The target was an MmcQ/YjbR family DNA-binding protein from Clostridioides mangenotii.

Target sequence: MIEKYNWITEKANSLKGSNITFKEEWDAHVFKIADKMYAFIGHDNEGRDILNIKGLPEANEELRTFYKSIIPGYYSNKVHWNSILLANDDAPENNVVLDLLQESYELVFSKLTKKVRAEIEVK

Starting minibinder sequence: SPIVDALAAKAIRLAQIVGANAGDPDKRDEAYFQFMIVFRKHVARASPAETKGVVDEVSPHLDPIERDGVRDAVARLQ

Co-folded model of the target and the binder:
Amino acid sequence: MIEKYNWITEKANSLKGSNITFKEEWDAHVFKIADKMYAFIGHDNEGRDILNIKGLPEANEELRTFYKSIIPGYYSNKVHWNSILLANDDAPENNVVLDLLQESYELVFSKLTKKVRAEIEVK
Amino acid sequence: SPIVDALAAKAIRLAQIVGANAGDPDKRDEAYFQFMIVFRKHVARASPAETKGVVDEVSPHLDPIERDGVRDAVARLQ
């Protein structure tokens, strides 16, 4: 499953301080920076492939008006998280997905303390 | 069933952790994620009466948006 999304995991691994851990109990690949989750890839209850990402509430709502494949965050706070149904025919183009992933990373990164951000930047 | 009971107990414990982290949004988000994974497994296996019992027990630990997510999961799975 995760192998068909190498284009997502490669982008995530390129982001400073980003790491991906498989959580067997959740059957999900969790993307973190400074031990804070900014994304995950998993499945909904119907087995559909989802990428969960953080965003500002208004941006999350706007995205859902443009893309049927973007829904309120599955397993997550629906105000702060969206799910992208990655295998849907109407899924956003890959570059859009990668931009949203980077925006989620940046949102979490921006909330880290000055010390933690400096430690990540020297890596 | 023992499986349904175990899932209920775990969901309730995870909801308590959500409530305990009202001042730490990142820890609260992670706890809610874990709670929802377990809760949806419970709902998929439990009777409506068993599910209502769990919903009543978890609701005090959740905010209105989180409670809405719980209600949505029940509606979709039952």

All structures and effects on binding were computed by a structure prediction model rather than measured.

Against the starting design, isoleucine in place of Asp29 and tyrosine in place of Phe33, both in binder helix 2, were predicted to lose heavily on binding. Asp29 had formed a salt bridge with target Lys54 and a hydrogen bond to Trp81, while Phe33 had nestled among target Trp26, Met37, Phe40 and Tyr75. The variant could not be placed reliably, and neither mutation could be blamed alone.

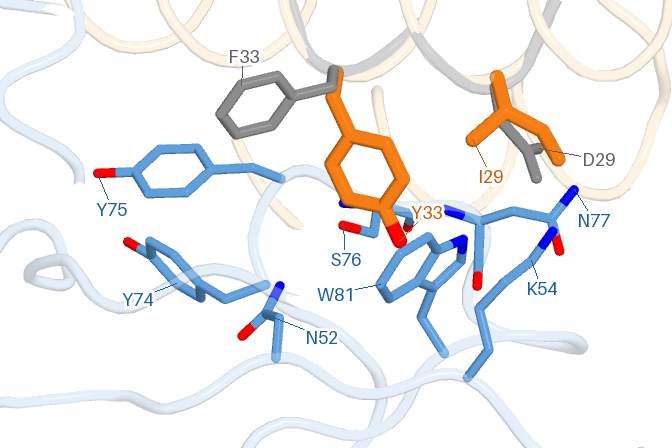
Isoleucine in place of Asp29 and tyrosine in place of Phe33, overlaid on the earlier pose (old side chains gray, new orange), with target residues including Lys54, Tyr75 and Trp81 in blue. Throughout, dashed lines are the polar contacts of just the one model drawn; the discussion ignores those that don't recur across predictions.

The model indicated that glutamate in place of Arg40 (helix 2) and methionine in place of Ala73 (helix 4) greatly strengthened the interface. Glu40 kept arginine's hydrogen bond to target Tyr74, added one to Tyr75 and touched Asn45. Met73 reached target Tyr75, where alanine had lacked a steady partner, and binder Arg76 now engaged target Tyr74. Fuller enclosure of the tyrosine pair probably helped, and both mutations were carried forward as the running best.

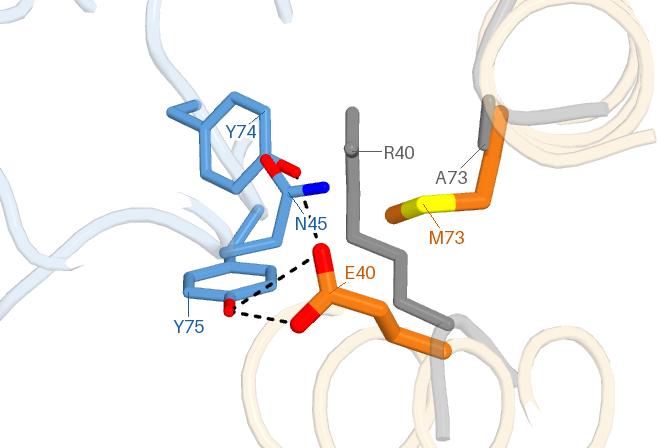
Glutamate in place of Arg40 and methionine in place of Ala73, with target Asn45, Tyr74 and Tyr75.

With glutamate in place of Asp29, predicted binding stayed about level. The longer acid preserved the bonds to target Lys54 and Trp81, suggesting that either carboxylate suited this site, although binder Asp26 lost its own bridge to Lys54. Asp29 was retained.

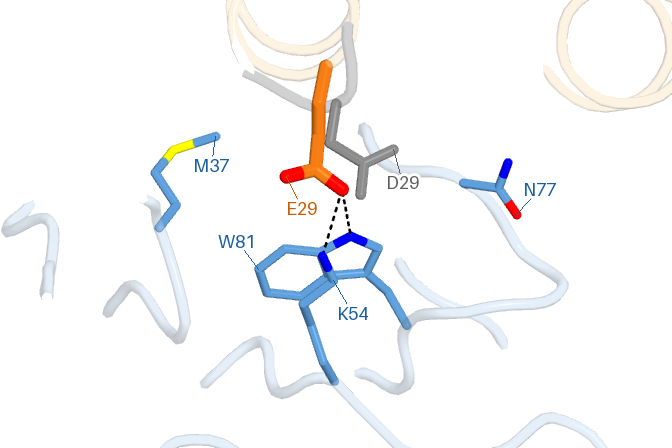
Glutamate in place of Asp29, with target Lys54 and Trp81.

In the computation, threonine in place of Asp29 and leucine in place of Met36 appeared to compromise binding, and both were dropped. Thr29 touched target Trp81 but could not supply the salt bridge to Lys54, whereas Leu36 still met target Tyr75. Lost charge pairing, also seen at binder Lys10 and Asp26, was a plausible cause, but the mutations were not separated.

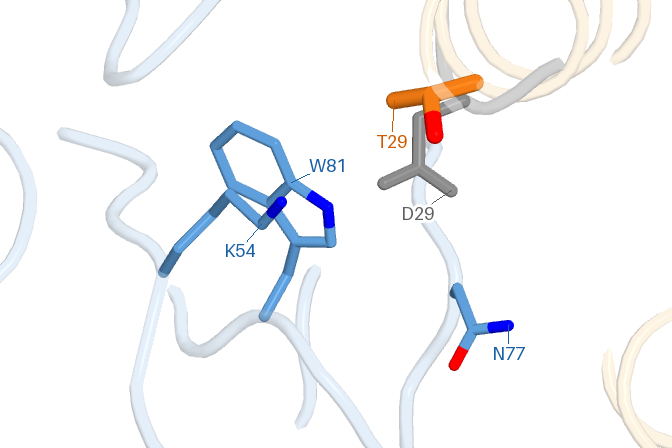
Threonine in place of Asp29, with target Lys54 and Trp81.

Against the running best, glutamine in place of Tyr32 was expected to lose on binding and was not kept. The helix 2 tyrosine had lain across target Tyr75, Ser76 and Asn77. Glutamine reached only Asn77, suggesting that this loop favored a broad ring.

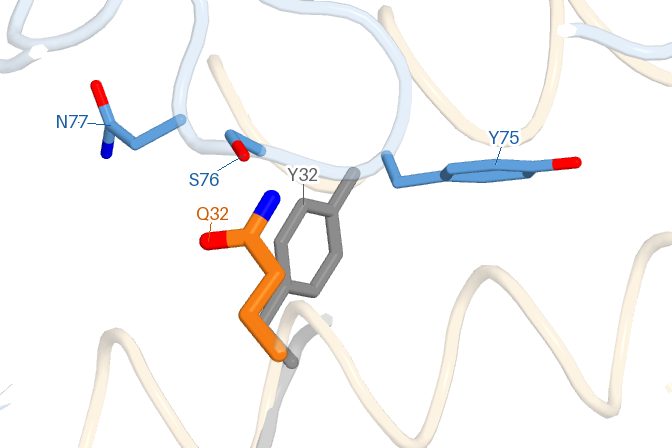
Glutamine in place of Tyr32, with target Tyr75, Ser76 and Asn77.

According to the model, leucine in place of Asp29 and phenylalanine in place of Gln34 severely weakened the interface. Leu29 traded the bonds to target Lys54 and Trp81 for contact with Met37, while Phe34 kept target Trp26 and added Glu25. Binder Asp26 also let go of Lys54, so an uncompensated positive charge may have contributed. Neither mutation was adopted.

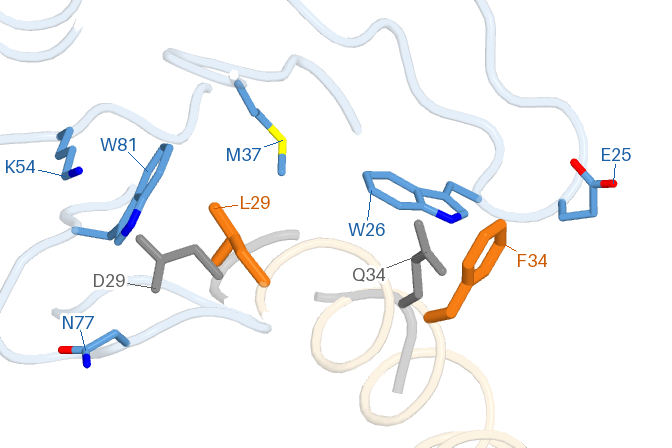
Leucine in place of Asp29 and phenylalanine in place of Gln34, with target Trp26, Met37 and Lys54.

With arginine in place of Lys10 (helix 1) and methionine in place of Glu40, computed binding went down, and the running best stood. Arg10 preserved the salt bridge to target Glu25. Met40 still lay against target Asn45 and Tyr75 but made no hydrogen bonds to the tyrosines, a loss that perhaps outweighed contacts gained elsewhere.

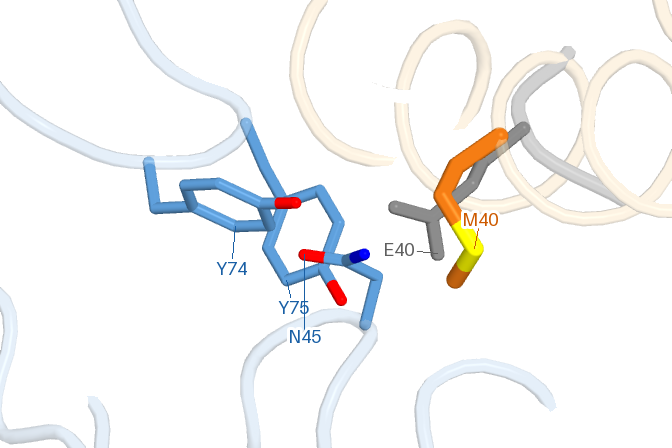
Methionine in place of Glu40, with target Asn45, Tyr74 and Tyr75.

In the prediction, leucine in place of Glu40 appeared to compromise binding severely and was rejected. Leucine touched only target Tyr75, giving up Asn45 and the hydrogen bonds, and binder Arg76 no longer rested on target Tyr74. This lone mutation suggested that the tyrosines needed a polar partner here.

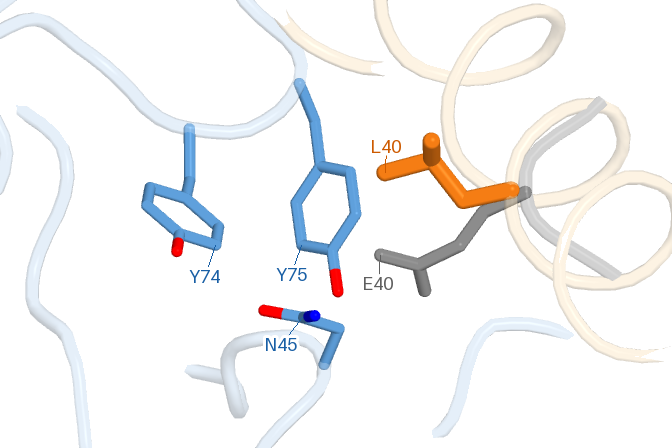
Leucine in place of Glu40, with target Asn45, Tyr74 and Tyr75.

Compared with the running best, glutamine in place of Met36 lost on predicted binding, so methionine stayed. Both side chains reached from helix 2 to target Tyr75, and the contacts did not explain the difference. A polar amide may have suited the aromatic ring less well than a thioether.

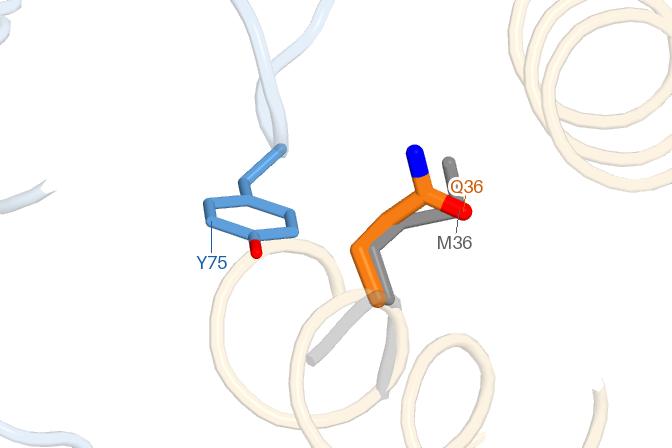
Glutamine in place of Met36, with target Tyr75.

The model suggested that glutamate in place of Lys10 and valine in place of Lys41 weakened the interface. Lys10 had paired with the charge of target Glu25, and Lys41, on helix 2, had hydrogen-bonded to its backbone. Neither replacement side chain could fill those roles or found another steady contact, and both were discarded.

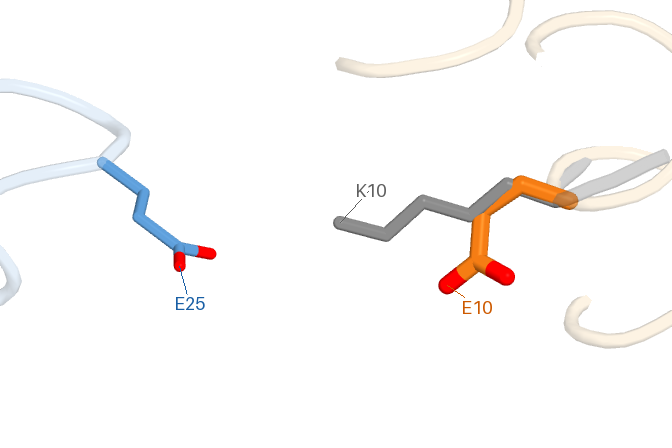
Glutamate in place of Lys10, with target Glu25.

With serine in place of Gln34, predicted binding went up. Glutamine had simply rested against target Trp26, whereas serine hydrogen-bonded to it, and binder Glu30, a helical turn away, now touched the same residue. These gains apparently outweighed the loss of the bond from binder Lys41 to target Glu25. This design became the running best.

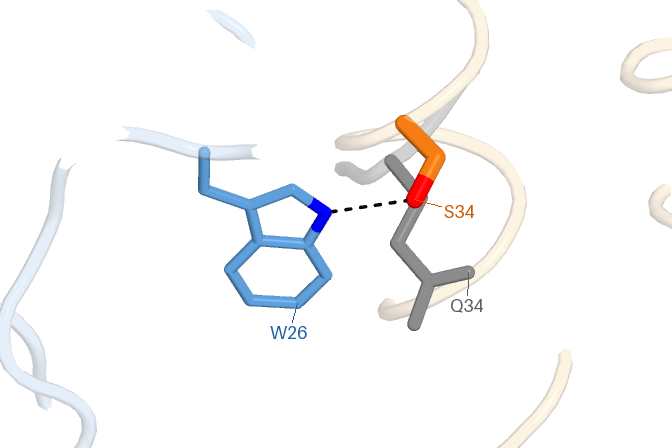
Serine in place of Gln34, with target Trp26.

As modelled, leucine in place of Tyr32 and glutamate in place of Leu77 (helix 4) appeared to impair binding, and neither was kept. Leu32 touched target Ser76 and Asn77 but missed Tyr75, which tyrosine had reached. Glu77 turned a glancing contact with target Asn45 into a hydrogen bond, and binder Glu66 gained one to target Asn77, seemingly without compensating.

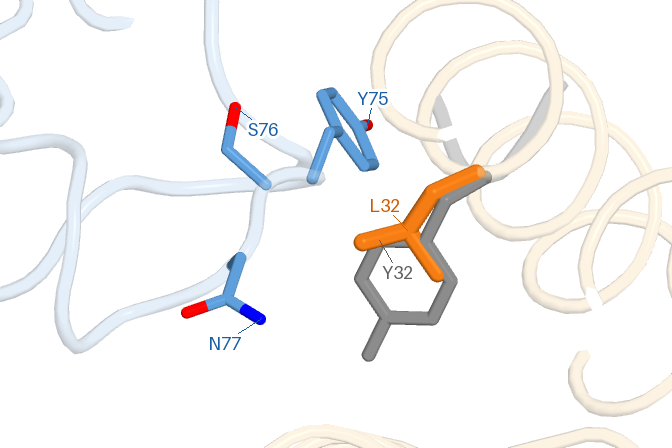
Leucine in place of Tyr32, with target Tyr75, Ser76 and Asn77.

Against the running best, lysine in place of Glu30 and glutamine in place of Met36 were predicted to lose on binding and were set aside. Lys30 gained target Met37 and the Asp35 backbone, but replaced a salt bridge to Lys32 with a close pair of like charges. Binder Asp26 also lost its bridges to target Lys36 and Lys54. Gln36, still on target Tyr75, had already been unfavorable alone, leaving the cost of the charge reversal uncertain.

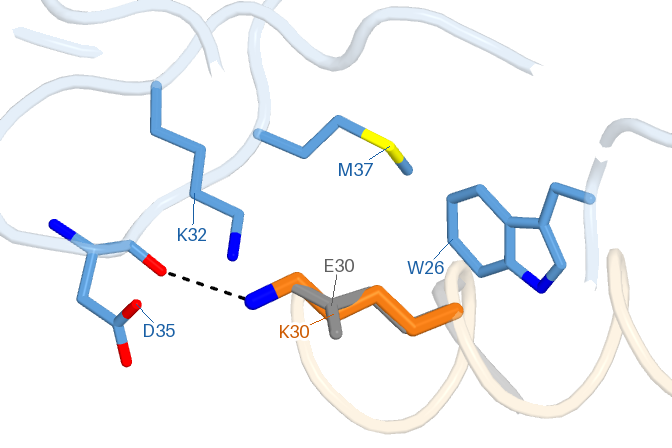
Lysine in place of Glu30, with target Trp26, Lys32, Asp35 and Met37.

The model indicated that isoleucine in place of Glu40 weakened the interface, so glutamate remained. Isoleucine kept contact with target Asn45 and Tyr75 but, like methionine and leucine, offered the tyrosines no hydrogen bonds, which was the likely shortcoming. Binder Met73 shifted from target Tyr75 to Tyr74, and binder Arg76 lay near the like-charged target Arg48.

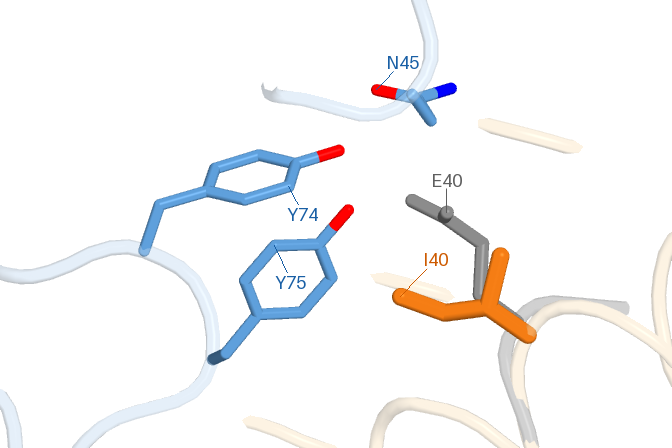
Isoleucine in place of Glu40, with target Asn45, Tyr74 and Tyr75.

With serine in place of Tyr32, expected binding fell, and the mutation was dropped. Tyrosine had covered target Tyr75 and Ser76, whereas serine only grazed Tyr75, presumably being too short to span the gap.

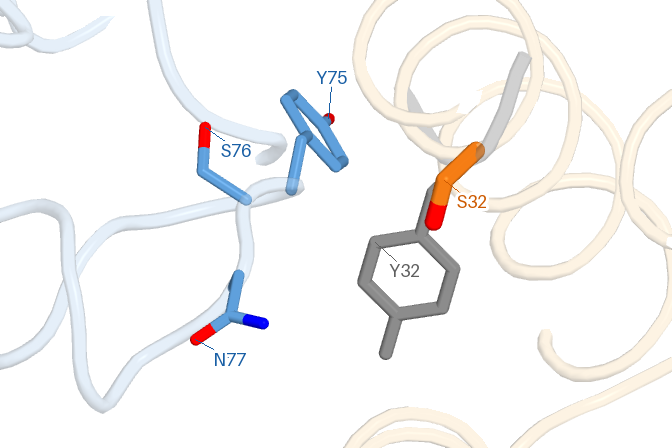
Serine in place of Tyr32, with target Tyr75, Ser76 and Asn77.

In the computation, isoleucine in place of Met36 appeared to compromise binding and was not adopted. Contact with target Tyr75 persisted, giving no clear explanation. Together with the glutamine result, this hinted that the site preferred a side chain both nonpolar and flexible.

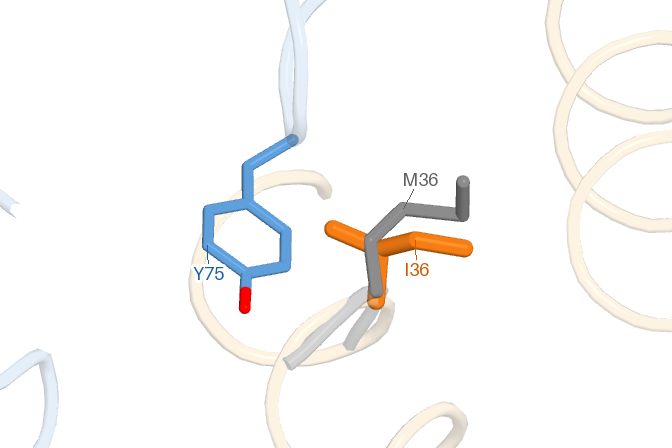
Isoleucine in place of Met36, with target Tyr75.

Against the running best, valine in place of Phe33 was predicted to win on binding and was carried forward. Valine retained the ring's contacts with target Trp26, Phe40 and Tyr75 and added Ser76. Binder Glu30 gained target Met37, although binder Asp26 lost its bridge to target Lys54. The smaller side chain may have let helix 2 settle more closely.

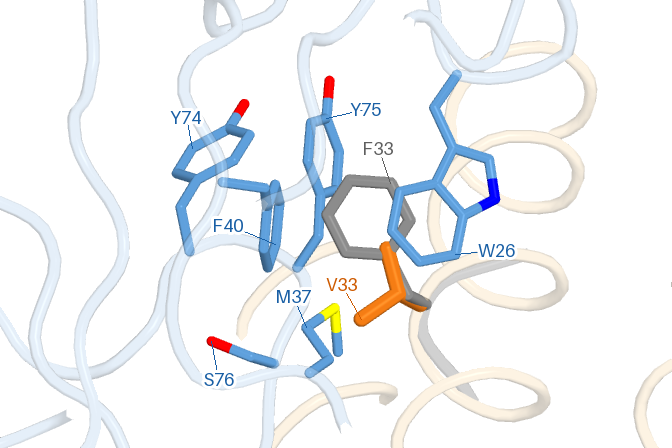
Valine in place of Phe33, with target Trp26, Phe40, Tyr75 and Ser76.

According to the model, threonine in place of Asp72 and phenylalanine in place of Leu77 left the interface about as strong as before. Thr72 leaned on target Lys78, which aspartate had only brushed, and Phe77 grazed target Asn45 just as leucine had. These helix 4 positions seemed peripheral, and neither mutation was kept.

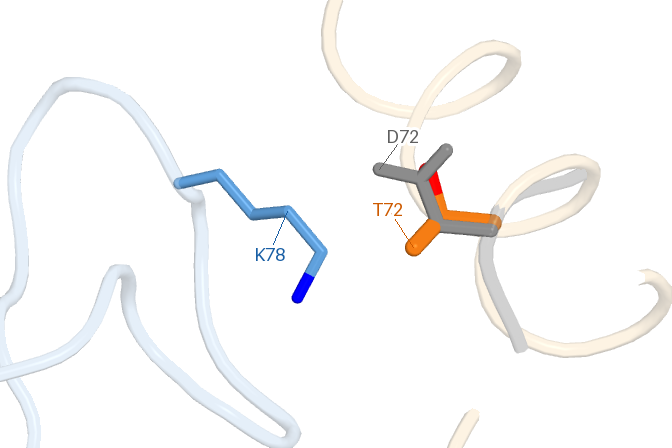
Threonine in place of Asp72, with target Lys78.

The best design overall carried Val33, Ser34, Glu40 and Met73. It had a confidently modelled interface and was predicted to bind far better than the start.

Final sequence: SPIVDALAAKAIRLAQIVGANAGDPDKRDEAYVSFMIVFEKHVARASPAETKGVVDEVSPHLDPIERDGVRDMVARLQ

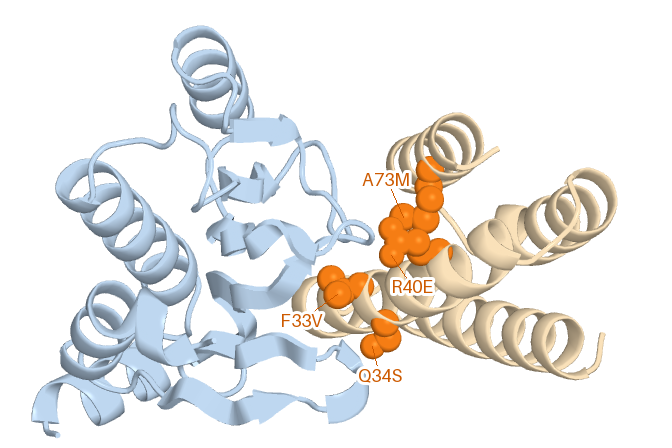
The final complex, with the target pale blue, the binder pale orange and side chains differing from the start as orange spheres.

Overall, the predictions favored a binder that surrounded target Tyr74 and Tyr75 using helix 2, supported by helix 4. This involved a hydrogen-bonding glutamate at binder position 40, a broad aromatic ring at 32, a flexible methionine at 36, and packing from Ile37, Met73 and Arg76, although Met73 was never tested alone. Beside target Trp26, small residues were preferred: nonpolar valine at 33 and polar serine at 34. Acids at binder positions 26, 29 and 30 complemented target Lys36, Lys54 and Lys32, respectively, with either acid tolerated at 29. The predictions disfavored nonpolar residues at 40, smaller nonaromatic ones at 32, and polar or branched ones at 36. On the evidence of paired mutations only, they also argued against removing the acid at 29, reversing the charge at 30, or removing both lysines facing target Glu25.